The target was complement factor H-related protein 3 from Cricetidae, possibly a single domain of it.

Target sequence: MGWSGMLLLANVLLILWLSTAKGEVKPCDFPEIKNGGLYGAERHRPYFPVPIGKKFDYYCNKGFVAPSGMYWDNIHCTAQGWKPEFPCRRQCSFPYVEHGKLLEWKGSYLQDQSLKVKCHSGYSLPNGQDTIMCTENGWSPQPTCIRVSK

Starting minibinder sequence: QTIDLEGLSEEDYEKVIKEYAKYQKEQEKIEDKYERKVDKALKAGKLNEKMAVKLEKDLQKQLKQNEKDFEKILLSYLEQ

In silico complex, binder last:
């Protein structure tokens, strides 16, 4: 085999090597699941990063839900990272409003939904608004009507 | 379902709040029981796809039934 054959073979092997190395990309590091975690996290941790298509079961902390509405689901590795991207979001409950009331009832409220509050005469929400919002940390402002200072 | 509360007297509103507290406790019991079943099965490595679907359907049925039971109570105050 001459010099030309050896150089061609070397180029082919390099191309195959680069293709093989590229095909073993493991783009997903251990997922940081805010307000939740992986089932068996410590058992799985040494085997990260993982390739596309790998799936893991996760749970959401009390007061949070997966996009499915359940407290647990699967997260999977894609070329764009983990899916779902936001595995756990706050689910708020119908609040008791001291010195006031709500004008509607729903079974639950998801993060970023708002409610209108009617405070008793002489009371208002702490910020002077008439709505509360379900946030990652619960209702904001606190669903308590406070006496209006004169 | 979204239910308008504006028609409730202040007395009836307070009664609804007490009934809601009972509803919340029942929701928690249903969810806790489900969570224990799922957690136990996952830790034991025994949760298969068929069991997961069945447990989820049973959970959703119980949660929905409890919600309907509370809504019936709430509507009874509105229809007085």

All structures and binding outcomes described here were computed predictions, and none was measured.

Mutant Y20G was predicted to be a poorer binder than the starting design, which served as the first reference. Tyr20, in the binder's first helix, had rested against target Phe94 and Trp105 and hydrogen-bonded to the Phe94 backbone. Glycine only grazed Phe94, and binder Leu5 also lost that residue. Removing these contacts with nothing in their place probably caused the decline, and the substitution was dropped.

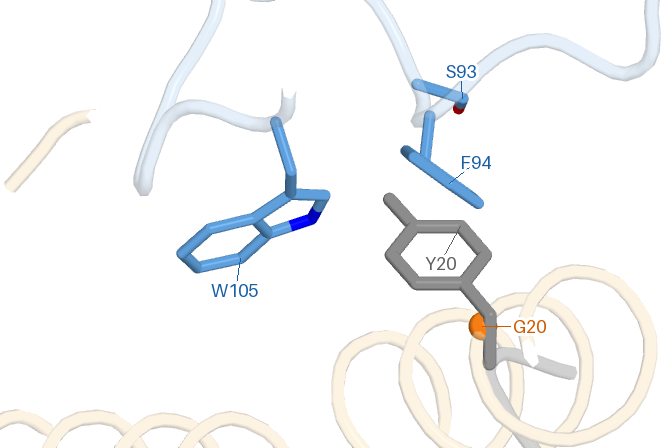
Y20G is shown with target Ser93, Phe94 and Trp105, with the old side chain gray, the new one orange and target residues blue. These views use one predicted model apiece and draw its polar contacts as dashes; the text follows the consensus of the predictions, so the two can differ.

Q1L+E56K was flagged as probably neutral for predicted affinity. Binder position 1 remained marginal to the interface. In the second helix, Lys56 exchanged the glutamate's contact with target Met70 for packing against Trp72 and a salt bridge to Asp73. Elsewhere, binder Leu55 reached target Trp72, while binder Glu10 lost its salt bridge to target Lys101. Gains and losses may have cancelled, and neither substitution was kept.

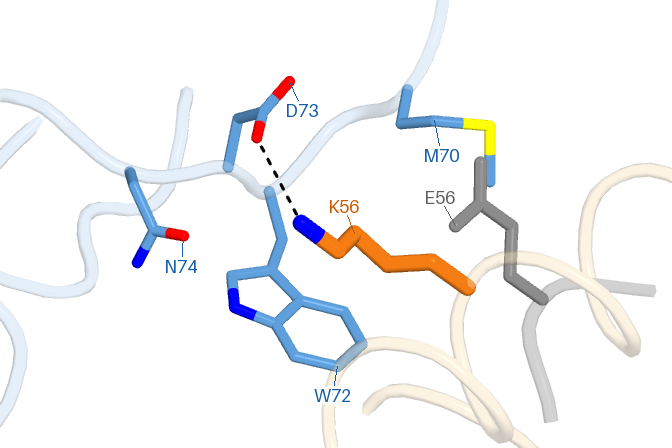
E56K is shown with target Met70, Trp72, Asp73 and Asn74.

With E49K in place, the binder was predicted to outperform the reference. Glu49, in the second helix, had made no stable target contact, whereas lysine lay against target Asp57 and formed a salt bridge with it. Binder Glu56 also gained a hydrogen bond to the backbone of target Tyr71. Replacing a like charge with an opposite one near the aspartate was the likely benefit. This mutant became the reference.

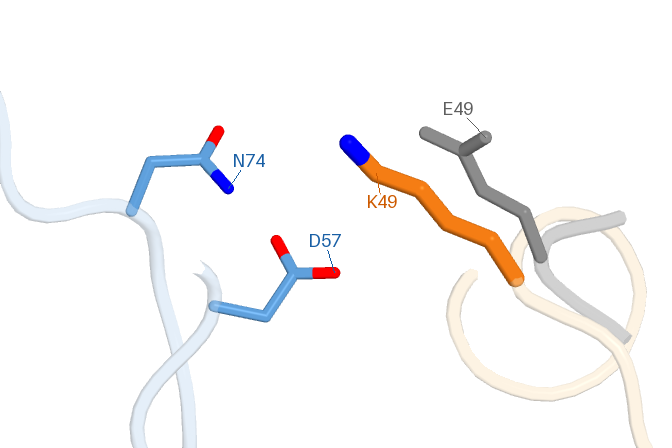
E49K is shown with target Asp57 and Asn74, with the old binder overlaid on the new pose.

Mutant Q1Y behaved in the model as a weaker binder and was discarded. The binder's N-terminal glutamine had brushed target Trp105, Lys106 and Gly107, and tyrosine brushed only the first two. So small a difference did not explain the result.

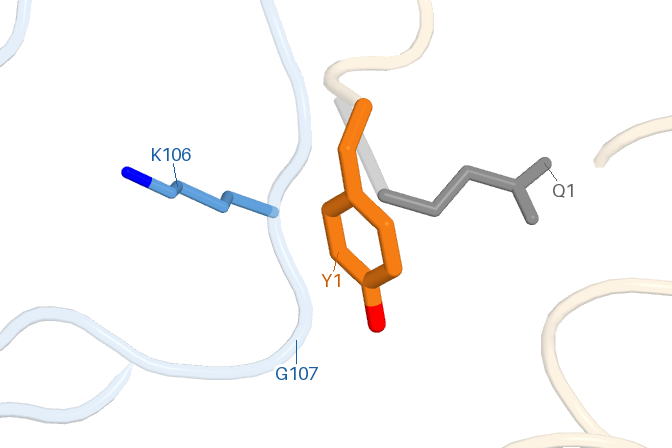
Q1Y is shown with target Lys106 and Gly107.

For K46E, the calculation indicated little change in affinity. Neither residue at this position, in the loop between the binder's helices, engaged the target consistently, which probably explained why reversing the charge was tolerated. The reference was retained.

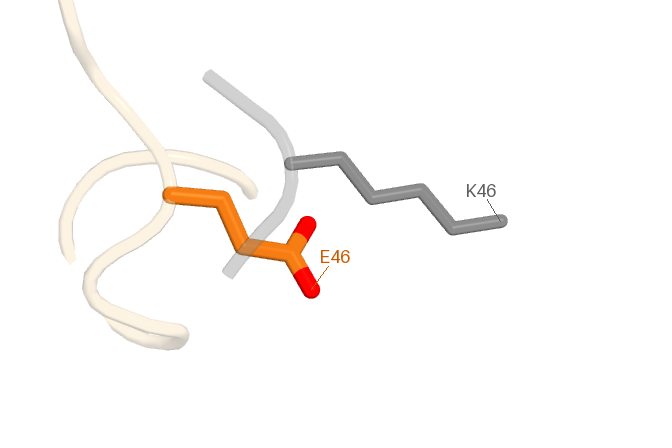
K46E is shown with no target residue near enough to be drawn.

With Q1W, the modelled binder underperformed the reference, so Gln1 stayed. Tryptophan made only glancing contact with target Trp105 and Lys106, and binder Glu56 lost a hydrogen bond to target Trp72. Like tyrosine, the large ring found no firm packing at the terminus, although the local contacts gave no clear reason for a penalty.

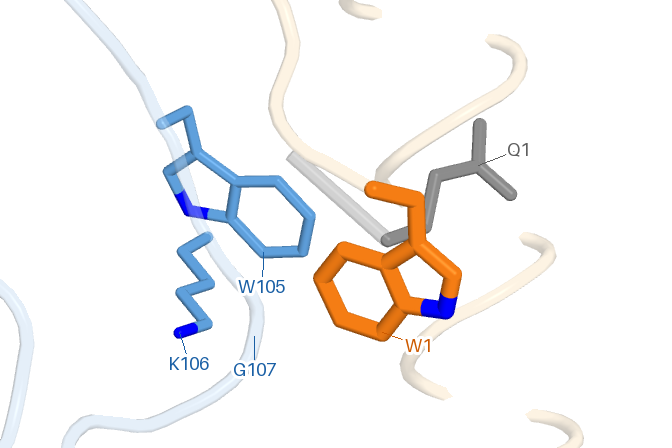
Q1W is shown with target Trp105, Lys106 and Gly107.

Mutant Y13I+E56I was predicted to be a severely compromised binder. In the first helix, Tyr13 had packed against target Lys101 and hydrogen-bonded to the Leu102 backbone, and isoleucine did neither. Binder Ile56 still touched target Tyr71 and Trp72, but its nonpolar side chain could not keep the glutamate's hydrogen bonds to them, and contact with Met70 disappeared. The salt bridge from binder Glu10 was also lost, though a few contacts formed elsewhere. Losing polar anchors at two sites plausibly accounted for the large decline, but their shares could not be separated. Both substitutions were rejected.

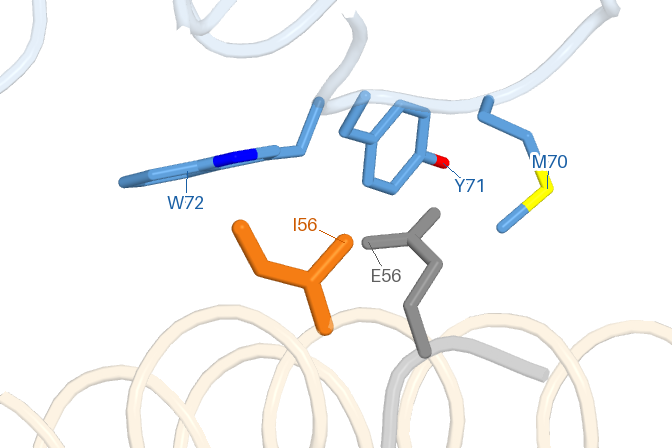
E56I is shown with target Met70, Tyr71 and Trp72.

L42K registered as having little effect on computed affinity and was not adopted. Leu42, late in the binder's first helix, had no persistent target contact in the reference, and lysine found no partner either.

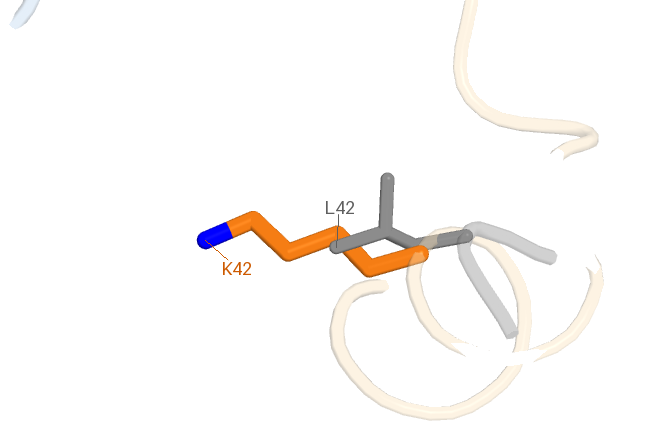
L42K is shown with no target residue within drawing distance.

Carrying E10K+Y13F, the binder was predicted to fall short of the reference. Lys10 gave up the salt bridge to target Lys101 and only skimmed His120. Binder Phe13 preserved the packing against target Lys101 but lacked the hydroxyl that had bonded to the Leu102 backbone. Either substitution could have been responsible, although the salt bridge had also vanished in the neutral Q1L+E56K mutant, which pointed tentatively to the hydroxyl. The pair was dropped.

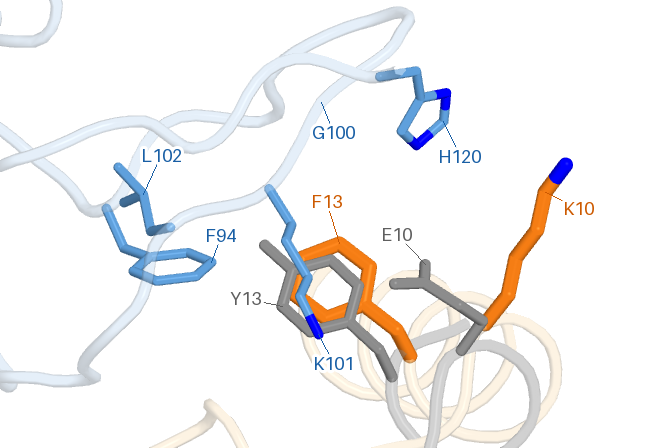
E10K+Y13F is shown with target Phe94, Lys101, Leu102 and His120.

Mutant L47P behaved as an improved binder in the prediction. Leu47, in the interhelical loop, had no lasting target contact, and proline only just reached target Arg43. Other contacts shifted: binder Glu35 and Val38 engaged target Tyr71, binder Glu31 and Glu56 lost their hydrogen bonds to it, and binder Val53 left target Trp72. Proline restricts the backbone, so it may have helped by reshaping the loop and reseating the helices. L47P joined E49K in the reference.

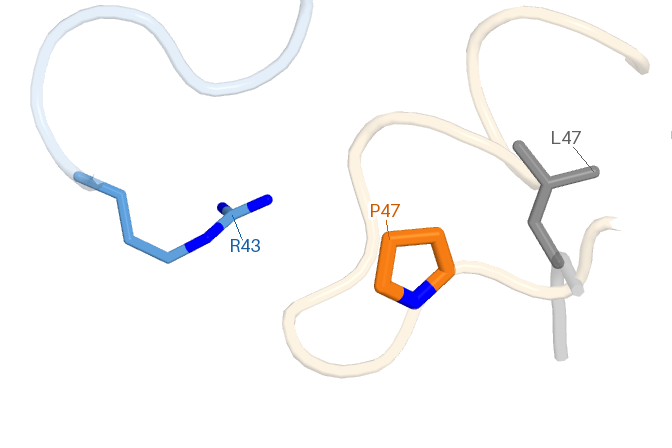
L47P is shown with target Arg43, with the old binder overlaid on the new pose.

D39A was flagged as leaving predicted affinity about the same. Asp39, in the binder's first helix, had hydrogen-bonded to target Tyr39 and Tyr71, while alanine merely brushed Tyr39. Binder Glu31 replaced Glu35 and Val38 against target Tyr71, and binder Leu42 met target Asp57, which may have compensated. Asp39 was kept in the binder.

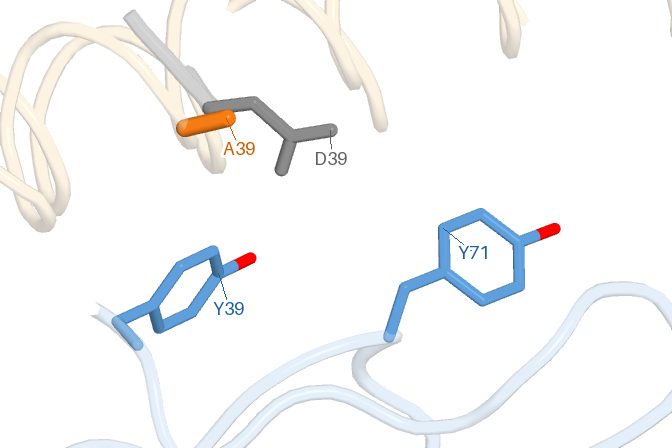
D39A is shown with target Tyr39 and Tyr71.

With L5V+Y20A in place, the modelled binder matched the reference. In the N-terminal loop, Val5 kept the backbone hydrogen bond to target Leu103 but no longer reached Phe94 or Trp105, and binder Ala20 scarcely touched target Phe94. However, binder Glu6 gained a backbone bond to target Leu103, and binder Gln24 took over the bond to the target Phe94 backbone. These replacements, absent from Y20G, could explain why losing the tyrosine was tolerated here. Neither substitution was carried forward.

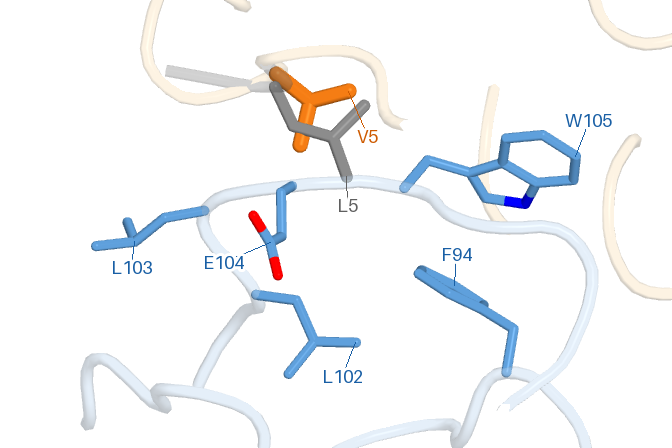
L5V is shown with target Phe94, Leu102, Leu103, Glu104 and Trp105.

Mutant Q24K was computed to be equivalent to the reference and was set aside. Lysine at this first-helix position hydrogen-bonded to target Ser93 as glutamine had, suggesting that either long polar side chain could serve. A new salt bridge between binder Glu35 and target Lys62 brought no evident advantage.

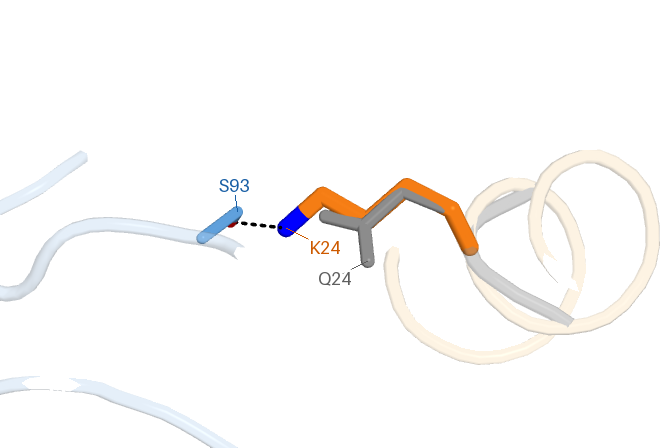
Q24K is shown with target Ser93.

For I17L+Y20E, the prediction signalled a gain in affinity. In the first helix, Leu17 lay against target Tyr96, whereas isoleucine had contacted Phe94. Binder Glu20 preserved packing against target Phe94 and Trp105 and added a hydrogen bond to Trp105, whose ring NH suits a carboxylate. Binder Gln24 again supplied the bond to the target Phe94 backbone, and binder Thr2 gained contact with target Lys106. Adding a polar bond while keeping the aromatic patch covered was a plausible cause, though neither substitution was tested alone. Both entered the reference.

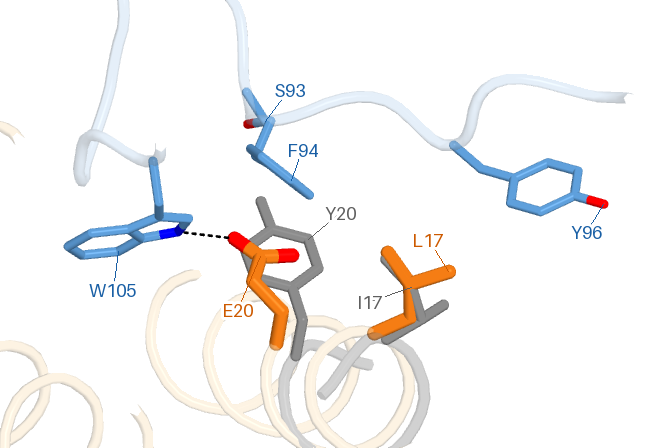
I17L+Y20E is shown with target Ser93, Phe94, Tyr96 and Trp105.

With K49Q, the binder was predicted to perform on a par with the reference. Glutamine replaced the salt bridge to target Asp57 with a hydrogen bond, and binder Lys43 gained a backbone hydrogen bond to target Arg43. The earlier benefit at position 49 may therefore have come from replacing an acid with a hydrogen-bond donor, with no strict need for positive charge. Lys49 remained.

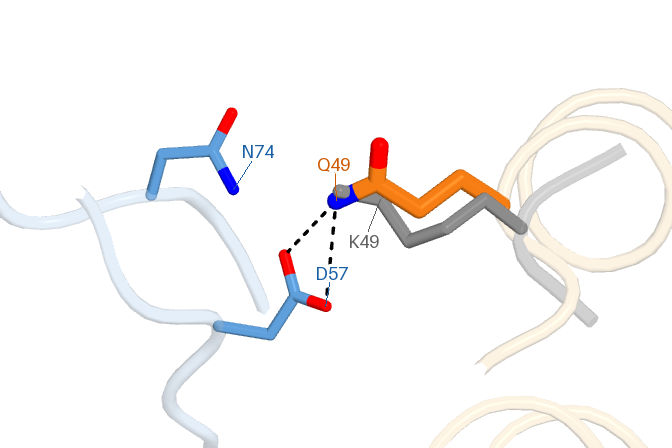
K49Q is shown with target Asp57 and Asn74.

D4N registered as neutral for modelled affinity and was not kept. Both side chains at this position in the binder's N-terminal loop only skirted target Leu103, with asparagine also near Glu104, so the charge appeared to contribute little.

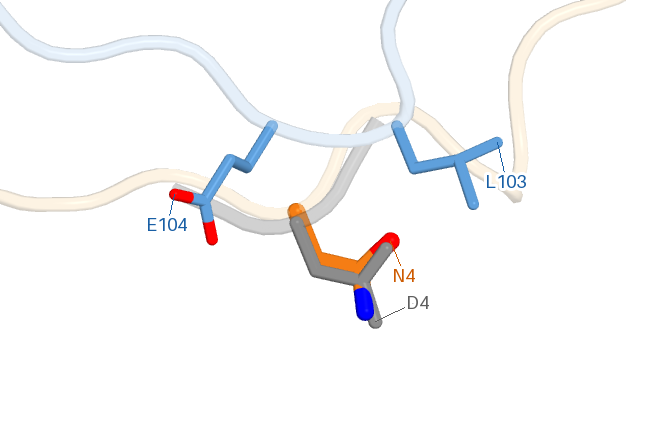
D4N is shown with target Leu103 and Glu104.

Mutant E28D was predicted to bind much like the reference, which was left unchanged. Neither acid at this first-helix position held a target contact. Binder Gln24 switched its hydrogen bond from the target Phe94 backbone to Ser93 without apparent cost.

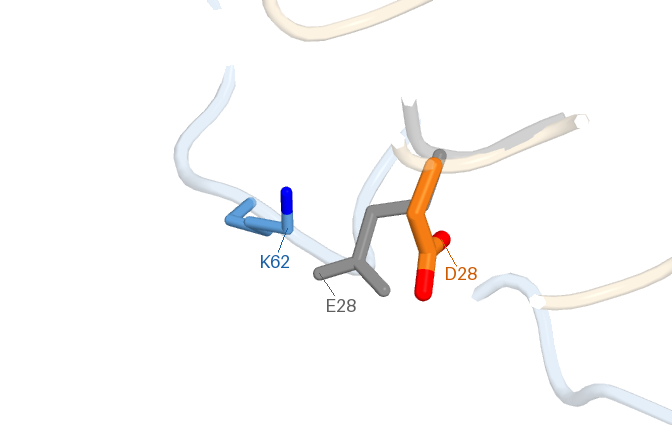
E28D is shown with target Lys62.

The best design overall carried I17L+Y20E+L47P+E49K. It was predicted to bind far better than the starting design, and its interface was modelled with confidence.

Final sequence: QTIDLEGLSEEDYEKVLKEEAKYQKEQEKIEDKYERKVDKALKAGKPNKKMAVKLEKDLQKQLKQNEKDFEKILLSYLEQ

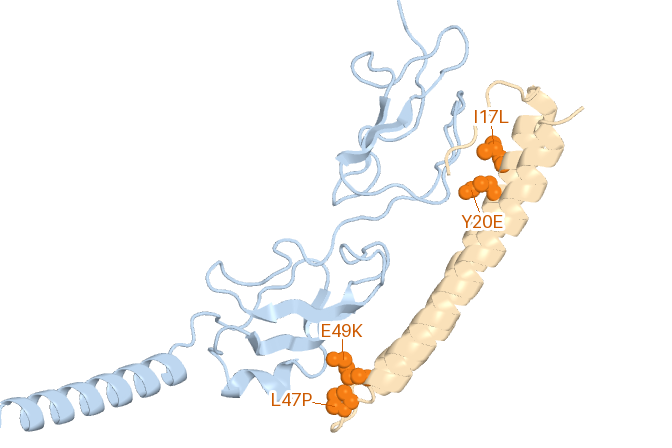
The final complex is shown with the target pale blue, the binder pale orange and the side chains that differ from the start as orange spheres.

The predictions favored a binder that covered two aromatic regions of the target. Around target Phe94, Tyr96 and Trp105, binder Ile3 and Leu5 paired with the target backbone, while binder Leu17, Phe70 and Leu74 added hydrophobic packing. The preferred binder also had a tyrosine at position 13 to bond with the target Leu102 backbone, a side chain at 20 that both packed and hydrogen-bonded, as glutamate did alongside Leu17, and a polar donor at 24. Around target Tyr39, Tyr71 and Trp72, the models favored a long polar residue at binder position 56, proline in the loop at 47, and lysine or glutamine at 49 facing target Asp57. They argued against an acid at 49, aromatic residues at position 1, glycine at 20, and combinations that stripped the hydrogen bonds from binder Tyr13 and Glu56.